# Designing an antibody against ribosomal protein uL29

The target is uL29, a protein of the large ribosomal subunit, here from an unclassified Candidatus Peregrinibacteria bacterium.

Target sequence: MLSSQEIKQVESKELLREVEKVKQELDQLVLQNSVGQLKETSKIRQNKHYLARLLTESNRRKNQNLNPK

The site is mostly helical. It runs from M1 and L2 at the start of the chain, through a highly charged stretch from K13 to Q28, to a patch around K43, N47 and Y50. The binder is an antibody Fv.

Starting design: VH: EVQLVESGGGLVQPDGSLRLSCAVSGYSDIDKLDWNWIRQTPGKGLEWVASVIFNDITSYNPSVKGRITISRDGSKNTFYLQMNSLRAEDTAVYYCAKANRIDFADVFDVWGQGTLVTVSS VL: DIQLTQSPSSLSASVGDRVTITCRASKSVSYGFFNRLNWYQQKPGRAPKLLIYAASNLQSGVPSRFSGSGSGTDFTLTISSLQPEDFATYYCQQDRNYSYTFGQGTKVEIK

The predicted pose of the binder on its target:
Amino acid sequence: MLSSQEIKQVESKELLREVEKVKQELDQLVLQNSVGQLKETSKIRQNKHYLARLLTESNRRKNQNLNPK
Amino acid sequence: EVQLVESGGGLVQPDGSLRLSCAVSGYSDIDKLDWNWIRQTPGKGLEWVASVIFNDITSYNPSVKGRITISRDGSKNTFYLQMNSLRAEDTAVYYCAKANRIDFADVFDVWGQGTLVTVSS
Amino acid sequence: DIQLTQSPSSLSASVGDRVTITCRASKSVSYGFFNRLNWYQQKPGRAPKLLIYAASNLQSGVPSRFSGSGSGTDFTLTISSLQPEDFATYYCQQDRNYSYTFGQGTKVEIK
Repeated sequence: MLSSQEIKQVESKELLREVEKVKQELDQLVLQNSVGQLKETSKIRQNKHYLARLLTESNRRKNQNLNPK
Repeated sequence: EVQLVESGGGLVQPDGSLRLSCAVSGYSDIDKLDWNWIRQTPGKGLEWVASVIFNDITSYNPSVKGRITISRDGSKNTFYLQMNSLRAEDTAVYYCAKANRIDFADVFDVWGQGTLVTVSS
Repeated sequence: DIQLTQSPSSLSASVGDRVTITCRASKSVSYGFFNRLNWYQQKPGRAPKLLIYAASNLQSGVPSRFSGSGSGTDFTLTISSLQPEDFATYYCQQDRNYSYTFGQGTKVEIK
């Protein structure tokens, strides 16, 4: 996963790609957990936190484009 | 089990065009996964070319951007590589591959057998 | 772009030998505790096959004689006791900056 500083440096198209890949991994982990096949359940929380950081930066960029200062 | 079969390779003239196909079997919804083209030459080895992922997000190696387009057709369970303005350096074996994210690593876990594209001089 | 340099480019070994292959990245491929470096095996006329993901994790169905280690810029693939089916070319691959790159390969040949 990227650090918060690295997330700020990622181009918008690659940030969107990373968001979609994390969503995909998170969906797989949730499914594995629901059938009792997930060994490390902390991975779900780690992916949720990472996704939240990515979405925060994505929304920041959308707001800058809509409300330039 | 997911299987990938490439087709559409062959001999093509410089500045020509070619469309490669990757038929997917063992999975019924290709719109939800991460699909890639990777090529291999003796000189440059393995080189990632393009990907298409969930929500039709595409990415391209800068070396081919503007000449090459990845796409998919869920109704045919197939994804494609459209190659235009072909050059000698595009001569390679082209693999289609499925990527998967495991523990924050992106891996190519399923590959086709490859199709040869030769751009004559 | 992150360039990957493998060493050696080729080697000759006998069945039963311990083989070590290195991969050096031009920039760190680690994010915190996670290493975004993977290893593949390729036999002539065949597609690459995943061996190791995230530096040290063995892919399902891969024999335990294969192992991976390293962090940051320096990574190692080890075959503890070379078998006849292990004569192949080995590639490292990084996935850090959404631009997948591969090492140039290490050919393992029979002595």

Numbering is sequential along each chain. Antibody residues are labeled heavy or light, and unlabeled ones belong to the target. Each variant is compared with the parent, the best design so far. All structures and binding effects here are computed, so treat them as reasonable guesses rather than measurements.

## 1. Heavy N55->G / light Y98->H

Heavy N55 only grazes E20. Light Y98 lies against L2, E14 and E18 and makes a backbone hydrogen bond with R17.

In terms of predicted binding, the pair is neither a gain nor a loss, so the parent stays. Heavy G55 has no steady contact, while light H98 hydrogen-bonds to E18 and rests on K21. The smaller ring may simply trade one set of contacts for another.

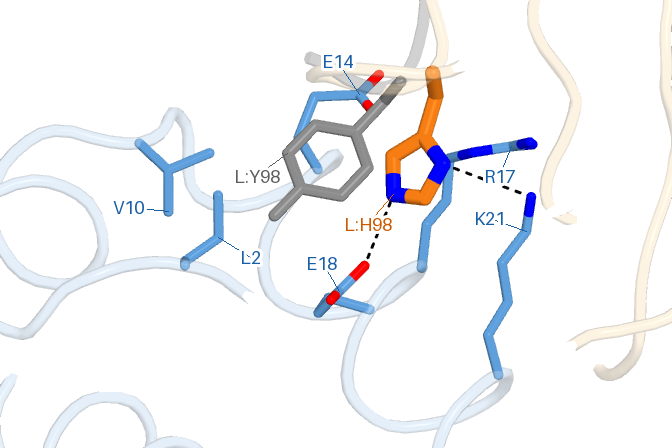
Light Y98->H near E14, R17, E18 and K21, with the old side chain in gray, the new one in orange and target residues in blue. Throughout, dashed lines are the polar contacts of just the one model drawn; a bond that most other predictions lack is treated as absent in the text.

## 2. Heavy D106->Q / light Y98->R

Consider changing heavy D106, which forms a salt bridge with K21, along with the light Y98 ring.

Predicted affinity falls sharply, and the antibody has no reliable placement on the target. Glutamine lacks the charge that pairs with K21, and arginine adds positive charge near R17 and K21. Either could be responsible.

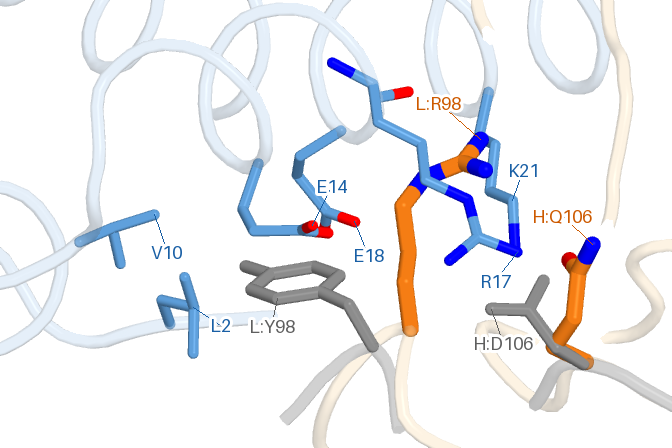
Light Y98->R and heavy D106->Q around R17, E18 and K21, with the variant overlaid on the parent's pose.

## 3. Heavy I53->M / heavy I102->L / heavy D103->R

Heavy I53 leans on R17, and heavy I102 brushes E25. Heavy D103 pairs with K43 and makes a backbone hydrogen bond with E25, despite their like charges.

With these mutations, the antibody is predicted to bind less readily, and its pose is uncertain. Arginine might suit E25, but it would face a positive K43. That is a plausible cost, though the other mutations may contribute.

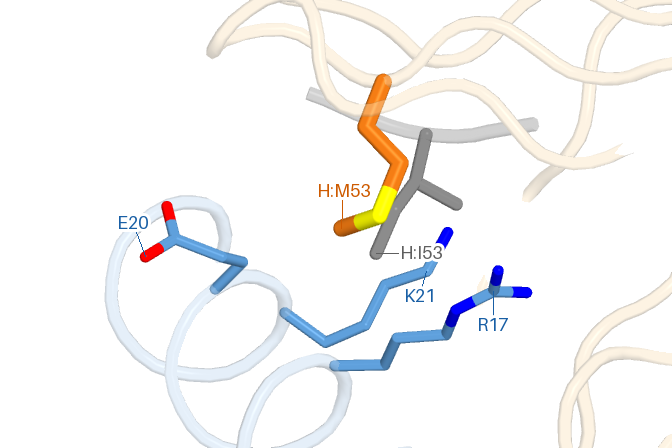
Heavy I53->M beside R17, E20 and K21.

## 4. Heavy I53->R

Here the isoleucine against R17 changes on its own.

In terms of modeled binding, this is a large step backward, with no dependable pose. A long, positive side chain beside R17 and K21 probably meets both crowding and repulsion. Together with the methionine variant, this suggests a preference for something compact and nonpolar.

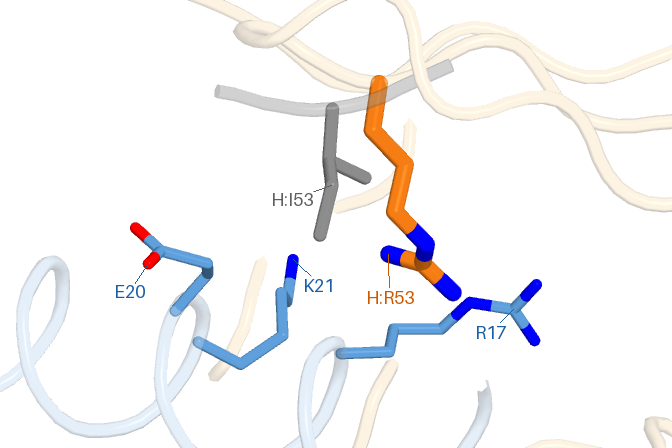
Heavy I53->R next to R17, E20 and K21.

## 5. Heavy S51->Y / heavy D106->Q / light Y31->L

Consider replacing heavy S51, which hydrogen-bonds to R17, heavy D106, the partner of K21, and light Y31, which covers M1 and L2.

Expected affinity is much lower, and no convincing complex emerges. Tyrosine may be too bulky for the serine's place, and the D106 charge is missing again. The light-chain leucine cannot be judged separately.

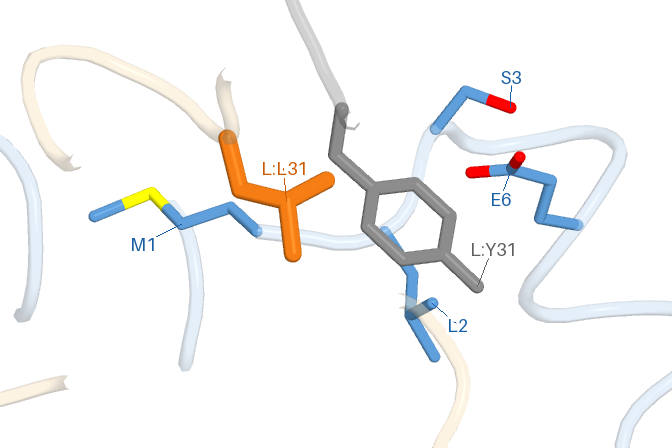
Light Y31->L near M1, L2, S3 and E6.

## 6. Heavy D103->A / light Y31->S

Both side chains shrink: the aspartate that reaches K43 and the tyrosine lying over M1 and L2.

The antibody is now predicted to bind less readily and lacks a well-defined pose. Alanine cannot form the salt bridge and serine offers little surface to M1, so support may be lost on both chains.

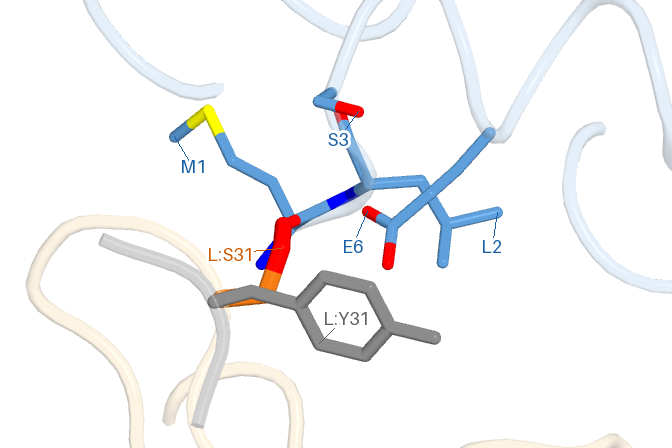
Light Y31->S by M1, L2, S3 and E6.

## 7. Heavy D34->E / heavy F54->L / light Y31->E

Heavy D34 forms a salt bridge with K21, heavy F54 sits against E20, and light Y31 touches M1 and L2.

In terms of predicted binding, this is a large improvement, and the variant becomes the parent. Heavy E34 now bridges to R17 as well as K21. Heavy L54 keeps the E20 contact, and light E31 stays on M1. Elsewhere, heavy L33 meets Q24 and heavy I57 meets K13.

Glutamate's extra methylene may help it reach between the positive side chains, but the credit belongs to the three mutations as a group.

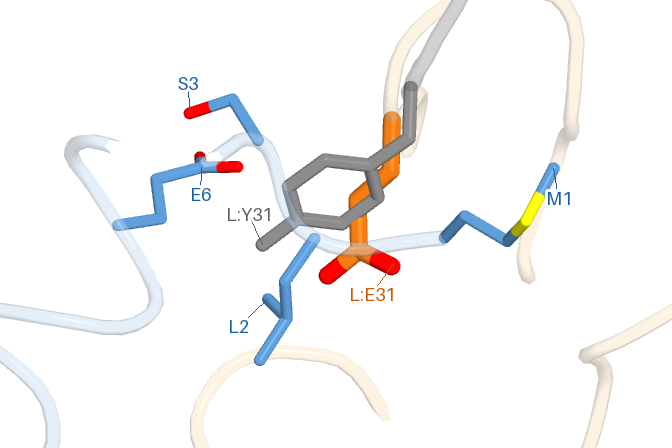
Light Y31->E alongside M1, L2, S3 and E6.

## 8. Light R96->Y / light Y98->M

Consider two mutations in the third light-chain loop. Light R96 forms a salt bridge with E6, and in this parent light Y98 rests on V10 and E14.

Modeled affinity drops steeply. Light Y96 touches L2 and hydrogen-bonds to E6, while light M98 spreads over L2, V10, E14 and E18. Heavy N100 loses its hydrogen bond to Q28. The added packing apparently cannot make up for the lost charge pair, the lost ring at light 98, or both.

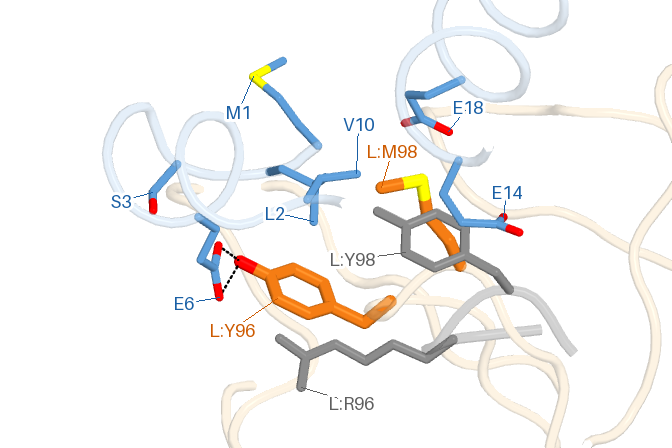
Light R96->Y and Y98->M among L2, E6, V10, E14 and E18.

## 9. Heavy S51->G / heavy D103->E / heavy F104->I

Heavy S51 now only skims R17. Heavy D103 pairs with K43, and heavy F104 nestles against M1, N47 and Y50.

This antibody is expected to bind far less readily, and its placement is unresolved. Isoleucine lacks the broad ring that spans that patch. Glutamate keeps the charge at heavy 103, but its length could misplace it or bring it closer to E25.

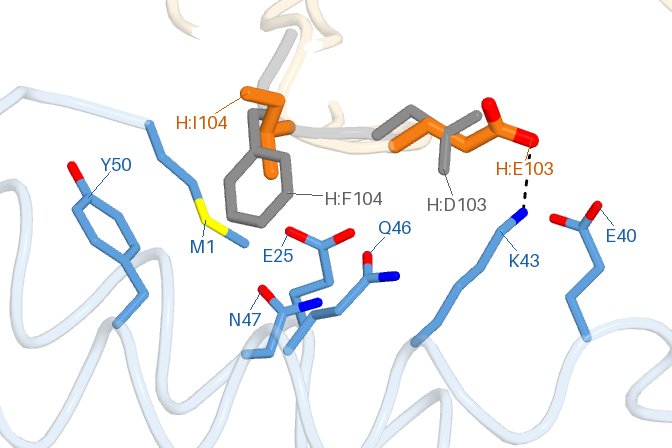
Heavy F104->I and D103->E near M1, E25, K43, N47 and Y50.

## 10. Heavy D103->G / heavy D106->Q

These aspartates in the third heavy-chain loop pair with K43 and K21, respectively.

In terms of computed binding, replacing them is a major setback, leaving no trustworthy pose. The loop gives up its negative charges opposite the lysines, and glycine may also loosen its shape.

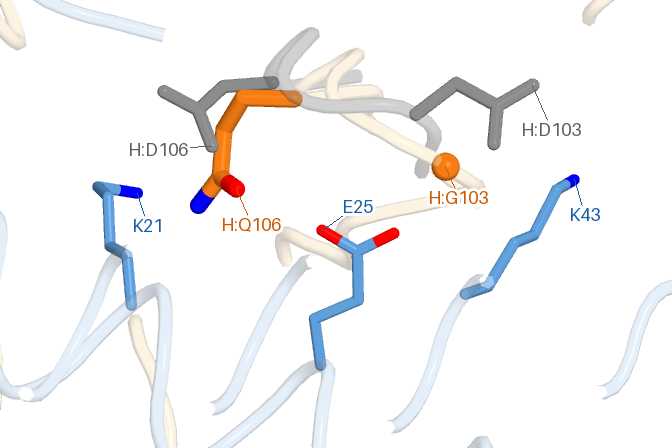
Heavy D103->G and D106->Q near K21, E25 and K43, with the variant superimposed on the parent's pose.

## 11. Heavy N55->Q

Consider lengthening heavy N55, which has no lasting contact with the target in this parent.

Predicted affinity rises, and the mutation is carried forward. Heavy Q55 makes no steady contact either, and heavy L33 loses its packing on Q24. The contacts do not explain this gain.

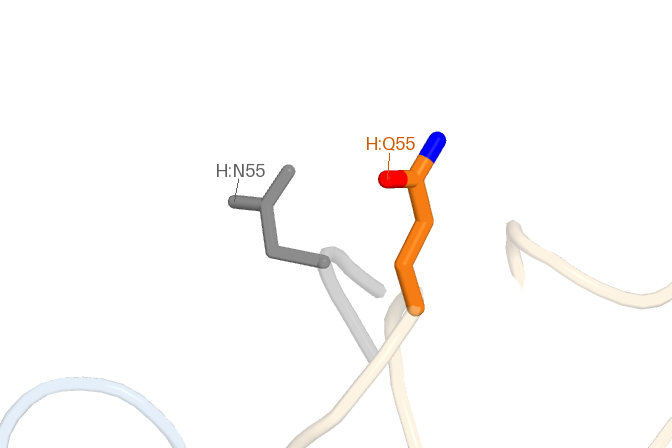
Heavy N55->Q, with no target residue close enough to be drawn.

## 12. Heavy E34->D / light E31->Y

Both positions return to their starting residues. Heavy E34 pairs with R17 and K21, while light E31 touches M1 and hydrogen-bonds to its backbone.

The antibody is now predicted to bind much less readily. Yet heavy D34 still bridges to R17 and K21, and light Y31 covers M1, L2 and S3, though without the hydrogen bond. At least one glutamate evidently matters, perhaps through better geometry, but this variant cannot say which.

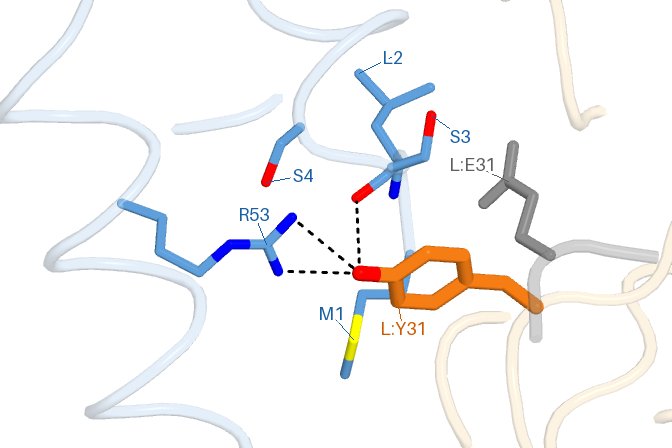
Light E31->Y near M1, L2, S3 and S4.

## 13. Heavy E34->D / light R96->Y

The glutamate serving R17 and K21 is shortened, and the arginine paired with E6 becomes aromatic.

In terms of predicted binding, this is far behind the parent. Heavy D34 keeps only K21, and light Y96 offers E6 a hydrogen bond and packing in place of a salt bridge. Light E31 loses its hydrogen bond to M1 and sits close to the like-charged E6. One reading is that light R96 also helps these acids tolerate each other.

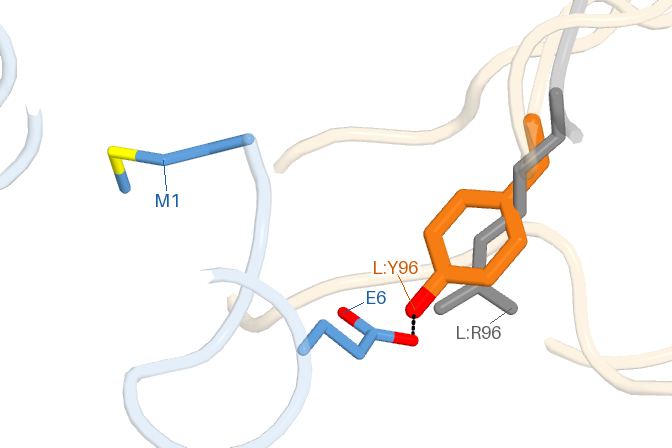
Light R96->Y beside M1 and E6.

## 14. Heavy A99->T / light Y98->W

Consider enlarging heavy A99, which just brushes K21, and light Y98, which lies on V10 and E14.

Modeled affinity goes up, making this the new parent. Light W98 extends across L2, V10, E14 and E18 and makes a backbone hydrogen bond with R17. Heavy T99 only grazes K21 and Q24, but heavy L33 regains Q24 and heavy E34 packs against K21.

Methionine touched much the same surface in variant 8, so a flat, rigid ring may be what helps. Neither mutation is tested alone, however.

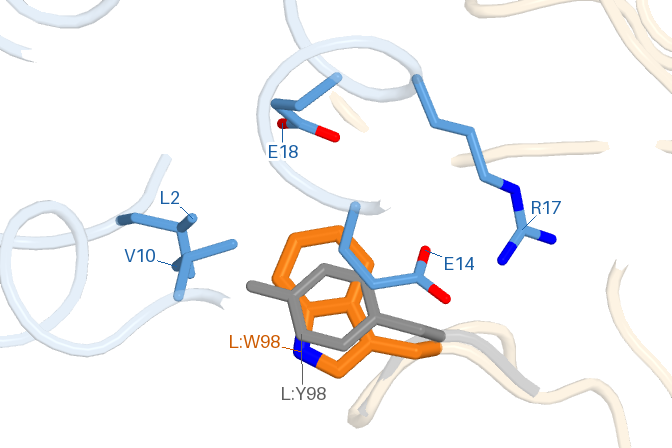
Light Y98->W against L2, V10, E14, R17 and E18.

## 15. Heavy D103->E / heavy D106->N / light Y100->K

Heavy D103 pairs with K43. Heavy D106 forms a salt bridge with K21, and light Y100 hydrogen-bonds to that same lysine.

With these changes, the antibody is expected to bind far less readily, and no clear pose is found. K21 would lose an acidic partner and gain a positive neighbor, a likely penalty whatever the longer acid at heavy 103 does.

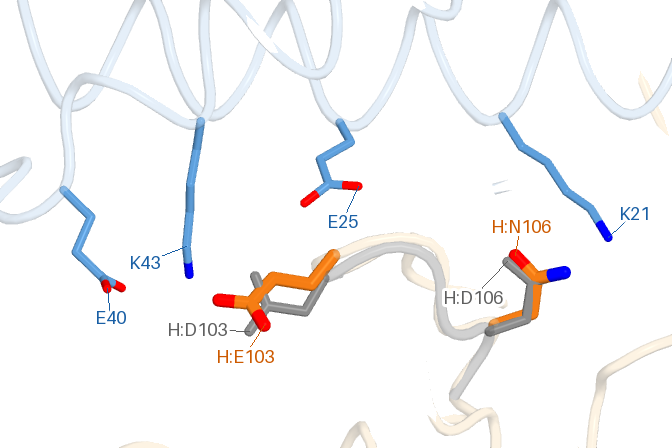
Heavy D103->E and D106->N around K21, E25 and K43, with the variant placed on the parent's pose.

## 16. Light F34->V

Light F34 rests its ring against M1.

In terms of predicted binding, valine is about even with the parent, which is retained. Light V34 hardly reaches M1, so this contact seems to add little, perhaps because heavy F104 and light E31 also touch that methionine.

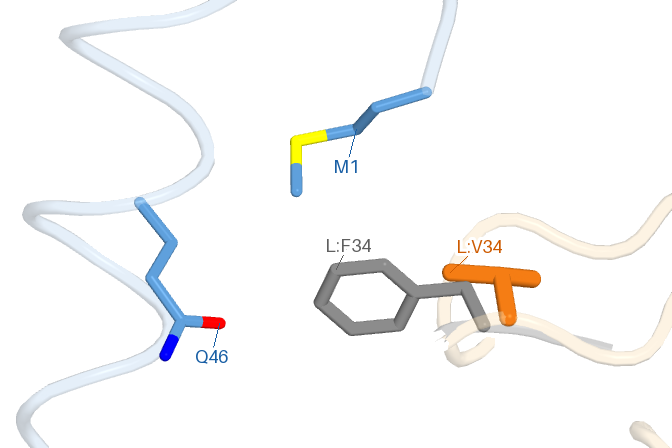
Light F34->V near M1 and Q46.

## 17. Heavy R101->L / heavy I102->V / light R96->K

Consider changing heavy R101, its neighbor heavy I102, which grazes E25, and light R96, the partner of E6. Heavy R101 forms a salt bridge with E18, lies along K21 and E25, and makes a backbone hydrogen bond with Q24.

Predicted affinity is greatly reduced, and the antibody docks differently. Heavy L101 skims K48, H49 and A52, while heavy V102 and light K96 make backbone hydrogen bonds with H49 and R45, respectively. The arginines may help hold the original orientation.

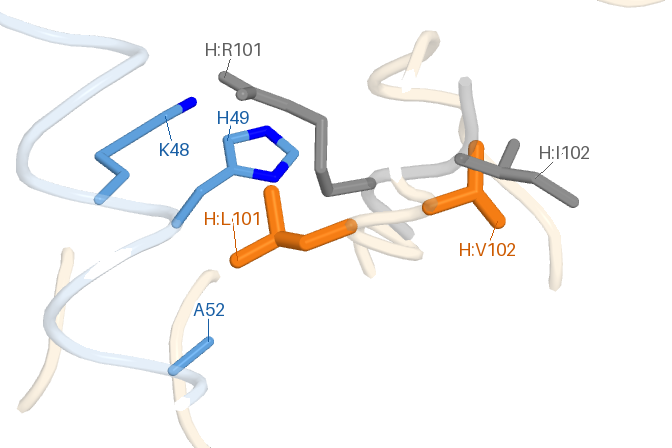
Heavy R101->L and I102->V near K48, H49 and A52, with the parent overlaid on the new pose.

## The best design

Variant 14 is the best overall, carrying heavy D34->E / heavy F54->L / heavy N55->Q / heavy A99->T / light Y31->E / light Y98->W. It is predicted to bind far better than the starting design, with a confidently modeled interface.

Final design: VH: EVQLVESGGGLVQPDGSLRLSCAVSGYSDIDKLEWNWIRQTPGKGLEWVASVILQDITSYNPSVKGRITISRDGSKNTFYLQMNSLRAEDTAVYYCAKTNRIDFADVFDVWGQGTLVTVSS VL: DIQLTQSPSSLSASVGDRVTITCRASKSVSEGFFNRLNWYQQKPGRAPKLLIYAASNLQSGVPSRFSGSGSGTDFTLTISSLQPEDFATYYCQQDRNWSYTFGQGTKVEIK

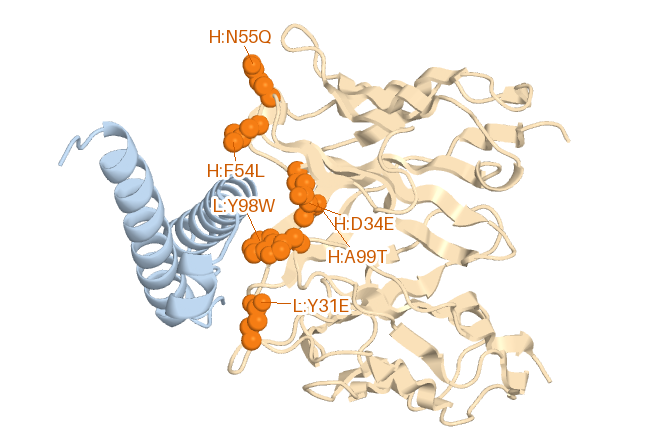
The final complex, with the target in pale blue, the antibody in pale orange and the side chains that differ from the start as orange spheres.

## What this target wants

The predictions favor matched charges. Heavy E34 serves R17 and K21, heavy D106 and light Y100 also hold K21, and heavy D103 meets K43. Arginines at heavy 101 and light 96 answer E18 and E6.

Around these, the predictions favor a broad aromatic at light 98 over L2, V10, E14 and E18, and phenylalanine at heavy 104 against M1, Q46, N47 and Y50. The best design also has compact nonpolar residues at heavy 53 and 54 beside E20, and glutamate at light 31 bonding to the M1 backbone. Glutamine at heavy 55 helps for reasons the contacts leave open, while the ring at light 34 appears optional.

The predictions argue against adding positive charge near R17, K21 or K43, neutralizing the heavy-chain acids, or trading the light R96 salt bridge for packing. Even swaps between aspartate and glutamate deserve care. Most of these preferences come from combined mutations, so the overall pattern is firmer than the case for any single residue.